# Shaping a minibinder for a cyclic nucleotide-binding domain

How can a small protein hold on to a surface where greasy side chains lie among charged ones? It has to cover the hydrocarbon without stranding polar groups that were well served by water. That was the problem posed by our target, a cyclic nucleotide-binding domain-containing protein from Alphaproteobacteria. All structures and binding effects here, however plausible, were computed and not measured.

Target sequence: MVQNNEILTLLKTELVDQLGTKGVDLFNQLNVSDWGAFFRIGERLLFEQNSVILHAGRRGEAIYFLTQGQVRVEQNNNQETVQLAQLESGCIFGEMAFLDGEQVSADVIADSHVEVIQVAYRDLEKLIEEDDAFSCHFYQSLAVTLSRRLRATNKIISQLN

Starting binder, 63 residues: MAKRLVTPEEVRRSRPFRAALRAYENGDKEAVRRLVGGRRYRNAFERLVFRTAMIEELERRLQ

Predicted starting complex, target first:
Amino acid sequence: MVQNNEILTLLKTELVDQLGTKGVDLFNQLNVSDWGAFFRIGERLLFEQNSVILHAGRRGEAIYFLTQGQVRVEQNNNQETVQLAQLESGCIFGEMAFLDGEQVSADVIADSHVEVIQVAYRDLEKLIEEDDAFSCHFYQSLAVTLSRRLRATNKIISQLN
Amino acid sequence: MAKRLVTPEEVRRSRPFRAALRAYENGDKEAVRRLVGGRRYRNAFERLVFRTAMIEELERRLQ
Repeated sequence: MVQNNEILTLLKTELVDQLGTKGVDLFNQLNVSDWGAFFRIGERLLFEQNSVILHAGRRGEAIYFLTQGQVRVEQNNNQETVQLAQLESGCIFGEMAFLDGEQVSADVIADSHVEVIQVAYRDLEKLIEEDDAFSCHFYQSLAVTLSRRLRATNKIISQLN
Repeated sequence: MAKRLVTPEEVRRSRPFRAALRAYENGDKEAVRRLVGGRRYRNAFERLVFRTAMIEELERRLQ
């Protein structure tokens, strides 16, 4: 019993390490069954460095779970590009347009070779409707992620004072 | 890069998965780490699927 629990703890720790933990707002409130459901409806996509994955101003149609590599989030005005964030494996993006129905607010660009799981909003909505436990855990994960991102933004703003 | 998205069910039937379960049954934590750690899987997604499937299986056995 204790030995078996130790191995399970090790595997869970290595899963967290795979998803990246160093100051990154991990999207990891899903349990194993939830991840299985997510993988079954998702499509694996690969991007080369500097490929644009999401274009600001376009209609959001999918969320993305970053499984390998890094992306940067940029906002362009006509004369300046501002990097708003860098996301690592274990992070989700495209979620804001899913939640509020607004256009994509910033460019998301591959900052390395990138692998993602893409889940179309339609497929995600169907899973949410069909699986109450997944729905609960998914929205909990979004809430935690958004809280962490807001805290990080507030810290940056307080430093600009 | 040509491989399709693997499912947890496909992973559970694979030889590496069965080897990891045998290592677990023998209490060989280091062998479990090596087999799950993705040396045979070059794709980060495949490693994630393998790890999640193994965790799910072990949780089921500990019920």

The starting design had no reliably predicted binding position. Each variant was made from the baseline, the best design up to that point, and compared with it.

## 1. Positions 24, 58 and 59

Changing binder tyrosine 24 to asparagine, leucine 58 to tyrosine and glutamate 59 to valine gave a variant that ranked worse. Neither design docked convincingly, so contacts offered no explanation.

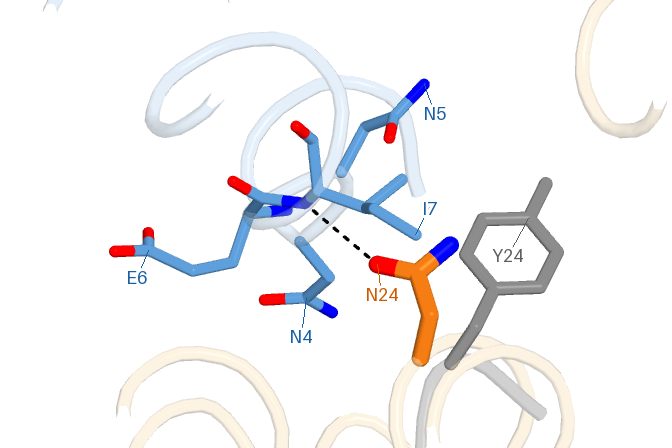
Tyrosine 24 to asparagine near target Asn4 and Ile7, with the old binder overlaid on the new pose, the old side chain gray, the new one orange and target residues blue. Only one of the repeated predictions is pictured each time, with dashes for its possible hydrogen bonds; the text counts only contacts that most of the models share.

## 2. Positions 3 and 24

Lysine 3 to glutamate with tyrosine 24 to phenylalanine was predicted to be tolerated, ranking about level. The binding position remained uncertain, and the baseline stayed.

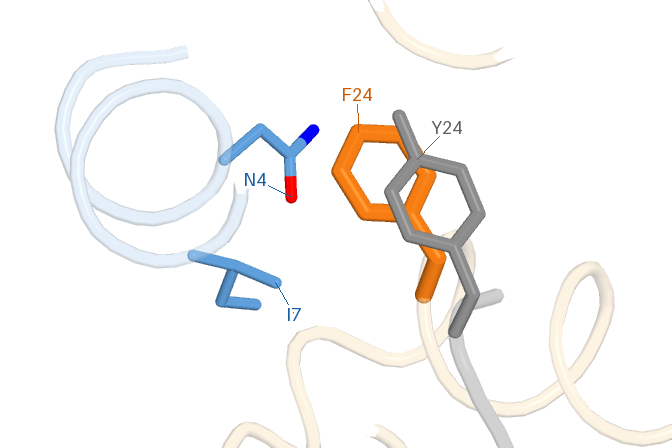
Tyrosine 24 to phenylalanine near target Asn4 and Ile7.

## 3. Positions 3 and 43

Lysine 3 to glutamate with asparagine 43 to serine ranked better and became the baseline. A credible pose emerged, with Glu3, in the binder's opening loop, forming a salt bridge to target Arg44. Ser43, also in a loop, made no lasting contact. The charge reversal plausibly helped, but it had brought no gain in variant 2, so the credit belonged to the pair.

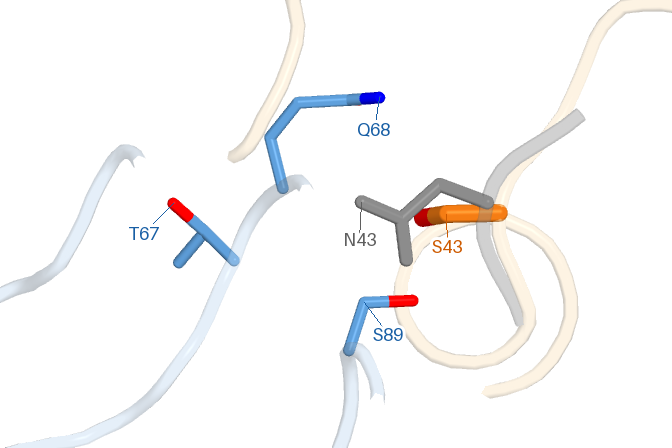
Asparagine 43 to serine near target Thr67, Gln68 and Ser89, with the old binder overlaid.

## 4. Position 51

Arginine 51 to tyrosine, in the binder's fourth helix, was expected to give a far stronger binder and was carried forward. Arginine had lain against target Leu11, Glu14 and Leu15, with a salt bridge to Glu14 and a hydrogen bond to Gln18. Tyrosine packed against all four and hydrogen-bonded to both polar residues. Its ring probably covered the leucines better while still offering a polar tip. Elsewhere, binder Phe45 gained contact with target Arg44, and the Tyr24 backbone bonded to target Asn4.

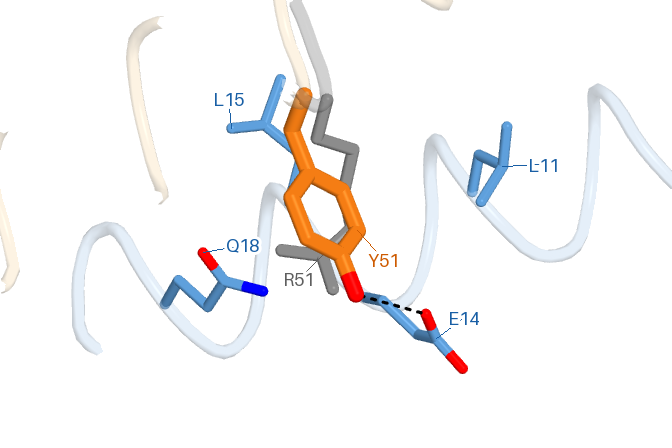
Arginine 51 to tyrosine among target Leu11, Glu14, Leu15 and Gln18, with the old binder overlaid.

## 5. Position 48

Leucine 48 to isoleucine, in the same helix, ranked far worse. Both isomers touched target Leu19, Phe39 and Thr67, but isoleucine traded Gln18 for Leu15, and binder Tyr51 lost its hydrogen bond to Gln18. Branching closer to the backbone apparently fitted this spot poorly.

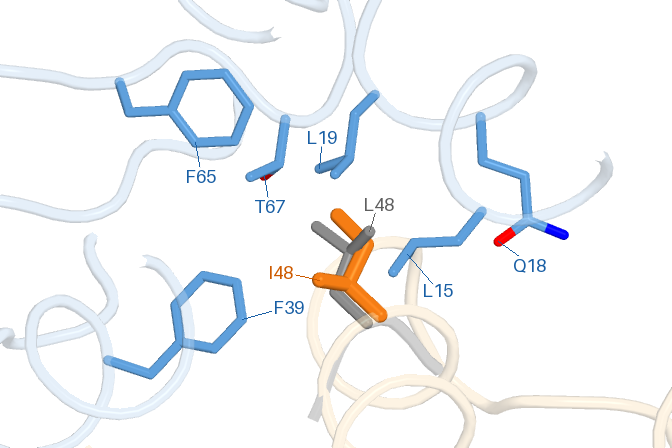
Leucine 48 to isoleucine among target Leu15, Gln18, Leu19, Phe39 and Thr67.

## 6. Positions 24, 44 and 49

Together, tyrosine 24 to phenylalanine, alanine 44 to arginine and valine 49 to phenylalanine were predicted to be severely damaging. Binder Ala44 had rested on target Thr67, whereas arginine only grazed Ser89. Position 49 still met target Phe39, but position 24 lost its backbone bond to Asn4. Added bulk may have displaced the fourth helix, though no substitution was isolated.

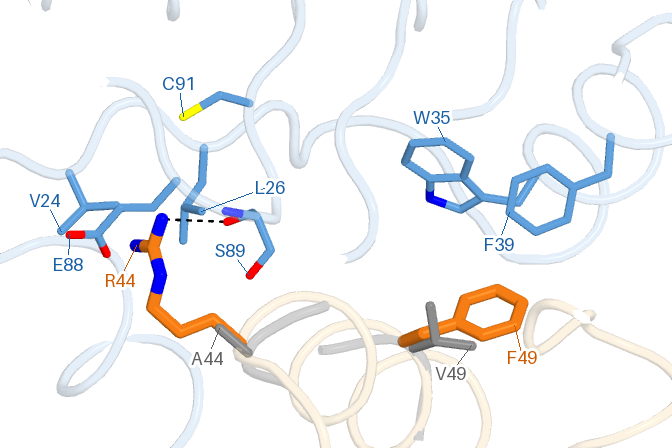
Alanine 44 to arginine and valine 49 to phenylalanine near target Phe39 and Ser89, with the old binder overlaid.

## 7. Positions 43, 54 and 55

Serine 43 to glycine, methionine 54 to isoleucine and isoleucine 55 to leucine ranked far worse as a group. Binder Ser43, which by now lay against target Arg44, gave way to a glycine with no steady partner. Position 54 stayed peripheral. Leu55 kept target Leu11, Lys12, Leu15 and Val32 but lost Leu8, so either the loop or the helix could have suffered.

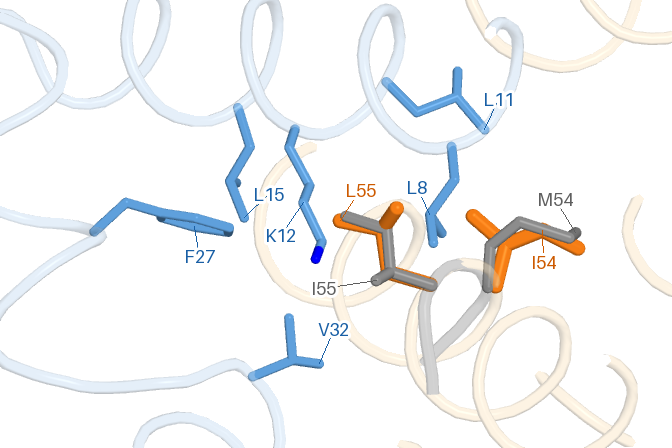
Isoleucine 55 to leucine and methionine 54 to isoleucine near target Leu8, Leu11, Leu15 and Val32.

## 8. Positions 48, 49 and 59

With leucine 48 to isoleucine, valine 49 to isoleucine and glutamate 59 to asparagine, the expected result was a much weaker binder. No dependable pose survived. The variant repeated an unfavorable substitution at 48 and removed the charge that had paired with target Lys12.

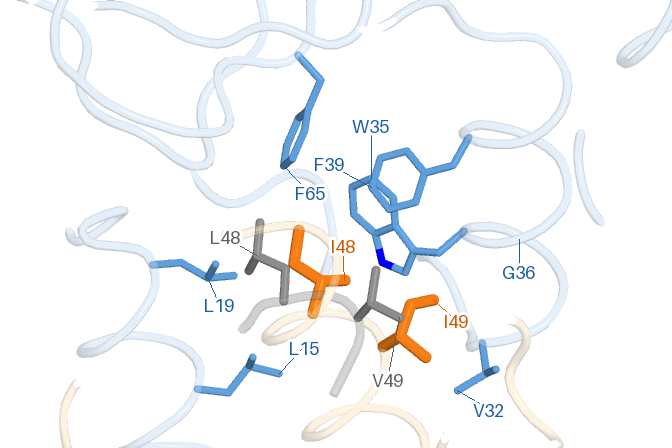
Leucine 48 to isoleucine and valine 49 to isoleucine near target Leu19 and Phe39.

## 9. Positions 5, 55 and 56

Leucine 5 to phenylalanine, isoleucine 55 to valine and glutamate 56 to phenylalanine ranked far worse. The original residues had touched target Glu43, the patch around Leu11, and Val32, respectively. The pose became too uncertain to separate the effect of a smaller side chain at 55 from that of two new rings.

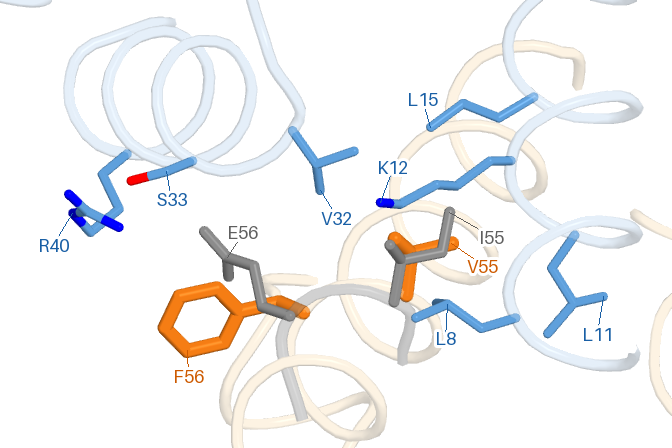
Isoleucine 55 to valine and glutamate 56 to phenylalanine near target Leu11, Leu15 and Val32.

## 10. Positions 2 and 26

Alanine 2 to arginine with asparagine 26 to arginine was predicted to be strongly damaging. Neither original residue had a steady target contact, nor did Arg26. Arg2 reached target Leu45 and formed a salt bridge with Glu43, but binder Leu48 lost target Thr67 and Glu56 lost Val32.

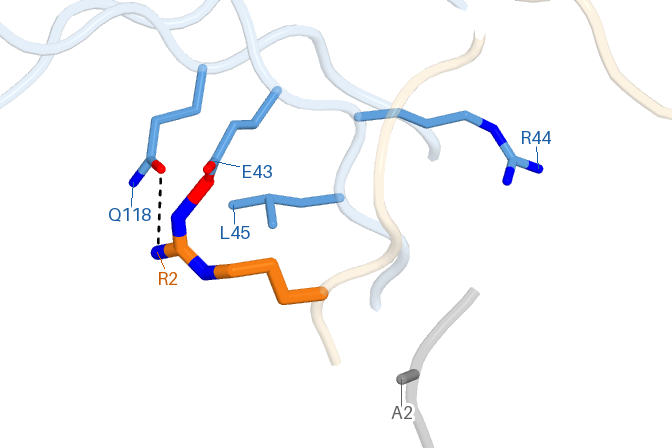
Alanine 2 to arginine near target Glu43 and Leu45, with the old binder overlaid.

## 11. Position 2

Alone, alanine 2 to arginine ranked worse, though less severely. It again paired with target Glu43 and added a hydrogen bond to Gln118, while the binder's Tyr24 backbone bond and Glu56 packing disappeared. An exposed salt bridge may have been too little compensation for those losses.

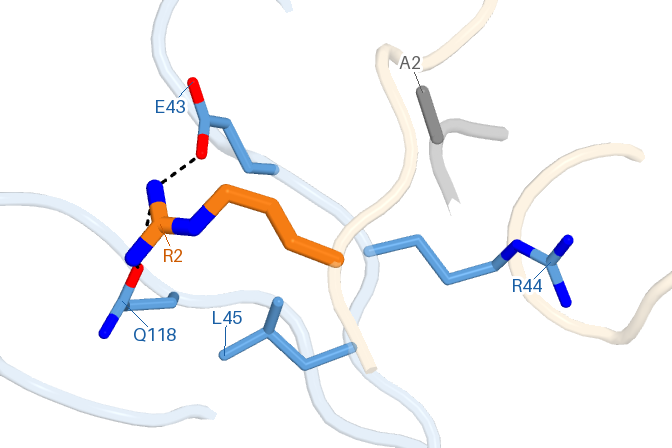
Alanine 2 to arginine near target Glu43 and Gln118, with the old binder overlaid.

## 12. Positions 8, 32 and 56

The combination of proline 8 to serine, valine 32 to leucine and glutamate 56 to asparagine ranked far worse. In the binder's first helix, position 8 lost target Arg40; in its third, position 32 kept Ile7. Asn56 only brushed target Val32, which glutamate had packed against. The blame could not be apportioned.

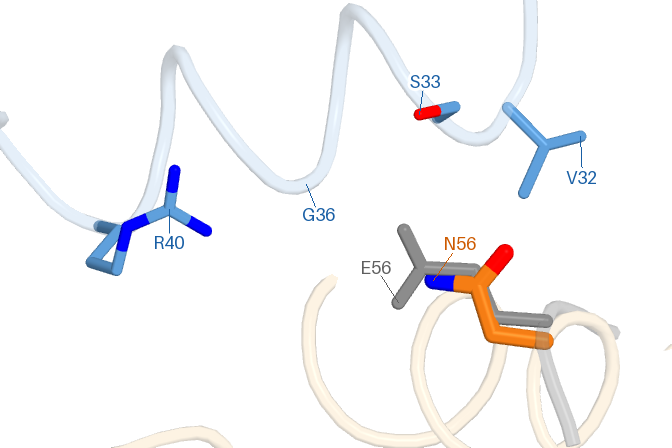
Glutamate 56 to asparagine near target Val32 and Ser33.

## 13. Positions 43 and 59

Serine 43 to glycine with glutamate 59 to aspartate was expected to make a far weaker binder. Asp59 retained the salt bridge to target Lys12 and contact with Leu8, but no longer packed along the lysine. Gly43 lost target Arg44. Shorter reach, a floppier loop, or both might have been responsible.

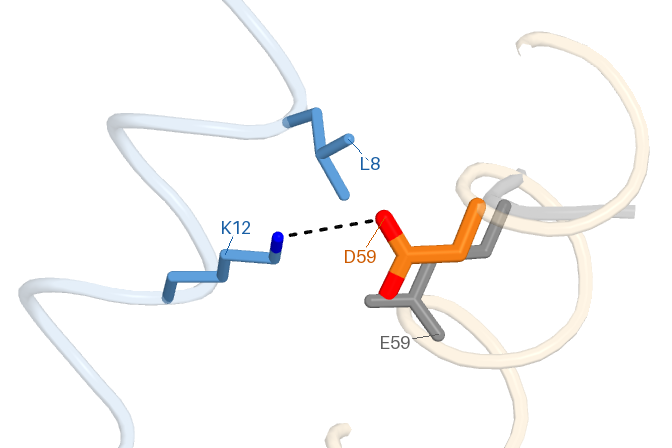
Glutamate 59 to aspartate beside target Leu8 and Lys12.

## 14. Positions 1, 8 and 24

Methionine 1 to serine, proline 8 to alanine and tyrosine 24 to phenylalanine were jointly predicted to be advantageous, and all entered the baseline. Methionine had lacked a steady partner, whereas Ser1 made a backbone-to-backbone hydrogen bond with target Leu46, on a strand. Ala8 gave up target Arg40, Phe24 kept only its packing on Asn4, and Tyr51 lost its bond to Gln18. Strand pairing may have outweighed these losses, although the same bond had not rescued variants 10 and 11.

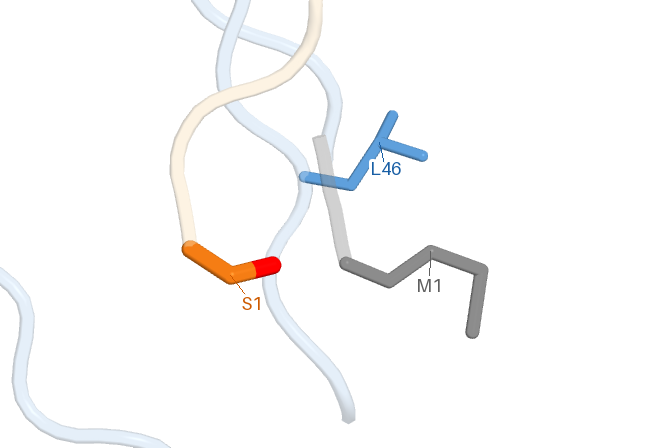
Methionine 1 to serine beside target Leu46, with the old binder overlaid.

## 15. Positions 45 and 48

Phenylalanine 45 to alanine with leucine 48 to tyrosine ranked far worse. Ala45 kept its backbone bond to target Glu115 but lost Phe39. Tyr48 additionally reached target Leu15, Phe65 and the Gln18 backbone. Those extra contacts perhaps reflected crowding, or failed to replace the ring at 45.

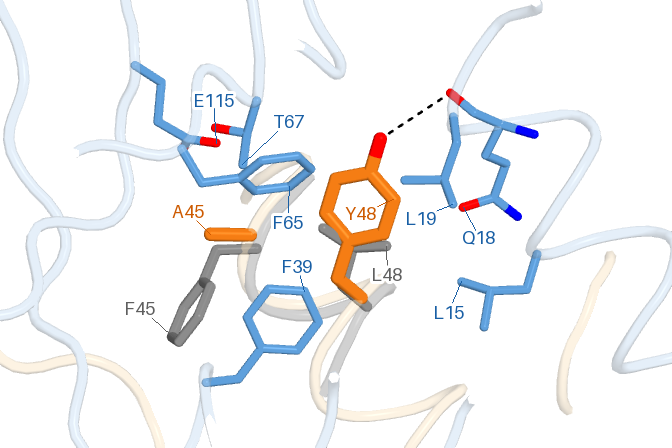
Leucine 48 to tyrosine and phenylalanine 45 to alanine near target Gln18, Phe39 and Phe65.

## 16. Position 48

On the updated baseline, leucine 48 to isoleucine was again predicted to be highly damaging. Isoleucine touched only target Leu15 and Leu19, abandoning Gln18, Phe39 and Thr67. The backbone bonds from binder Ser1 and Phe45 also vanished, suggesting that a local misfit unsettled the wider interface.

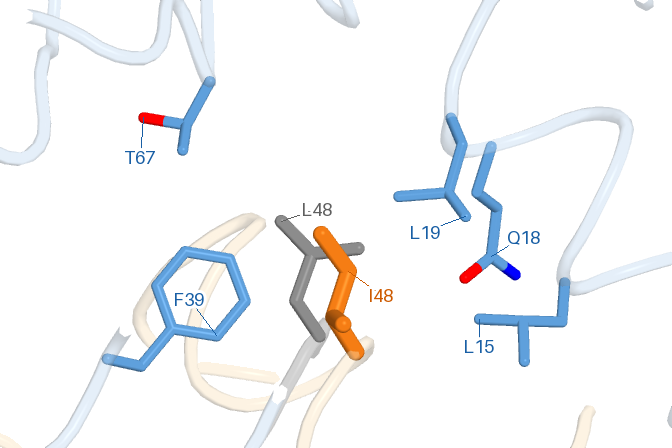
Leucine 48 to isoleucine among target Leu15, Leu19, Phe39 and Thr67.

## 17. Position 2

Alanine 2 to arginine ranked far worse on this baseline. Alanine already lay against target Glu43. Arginine added a salt bridge, but binder Thr52 lost target Leu15 and Phe39. Once more, the charge pair seemed to come at the expense of helix packing.

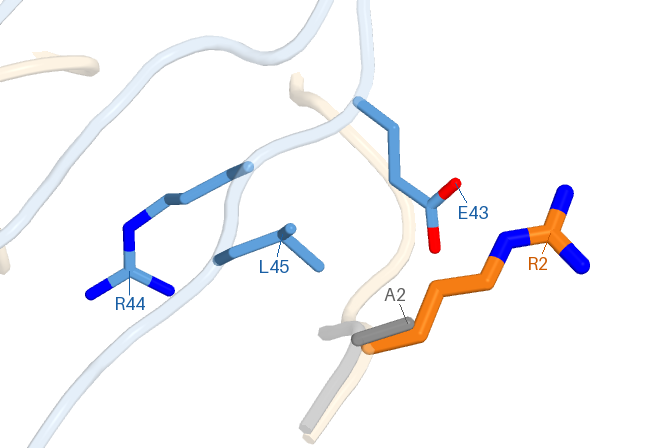
Alanine 2 to arginine beside target Glu43, Arg44 and Leu45.

## What this target wants

The best design was variant 14, which ranked far above the start and had a confidently predicted interface. It carried Ser1, Glu3, Ala8, Phe24, Ser43 and Tyr51.

Final binder: SAERLVTAEEVRRSRPFRAALRAFENGDKEAVRRLVGGRRYRSAFERLVFYTAMIEELERRLQ

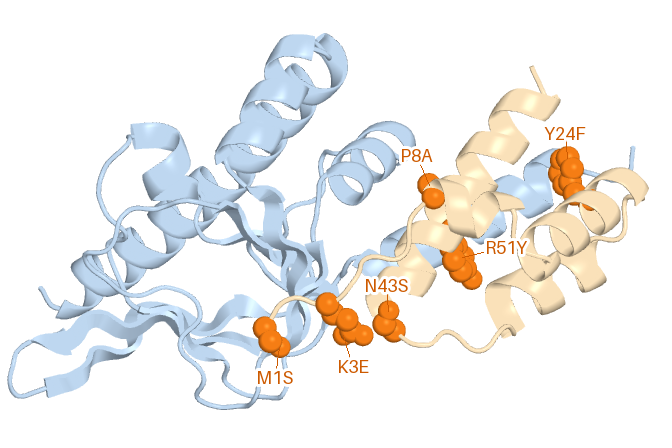
The final complex, with the target pale blue, the binder pale orange and side chains differing from the start as orange spheres.

The predictions favored a hydrophobic helix face, with binder Phe45, Leu48, Val49, Thr52 and Ile55 covering target Leu8, Leu11, Leu15, Leu19, Val32 and Phe39. The clearest single-position preferences were leucine over isoleucine at 48, and tyrosine over arginine at 51, where a ring could cover leucines and still hydrogen-bond to target Glu14.

At the edges, the favored design paired binder Glu59 with target Lys12 and Glu3 with target Arg44, while small residues at 1 and 2 accompanied backbone pairing with the target strand. These preferences were less well isolated.

The predictions argued most directly against isoleucine at binder position 48 and arginine at 2. Glycine at 43, extra bulk at 44 or 49, replacing Ile55 and shortening Glu59 also fared poorly, but only in combinations. A new salt bridge was no reason to accept a substitution that disturbed the helix packing.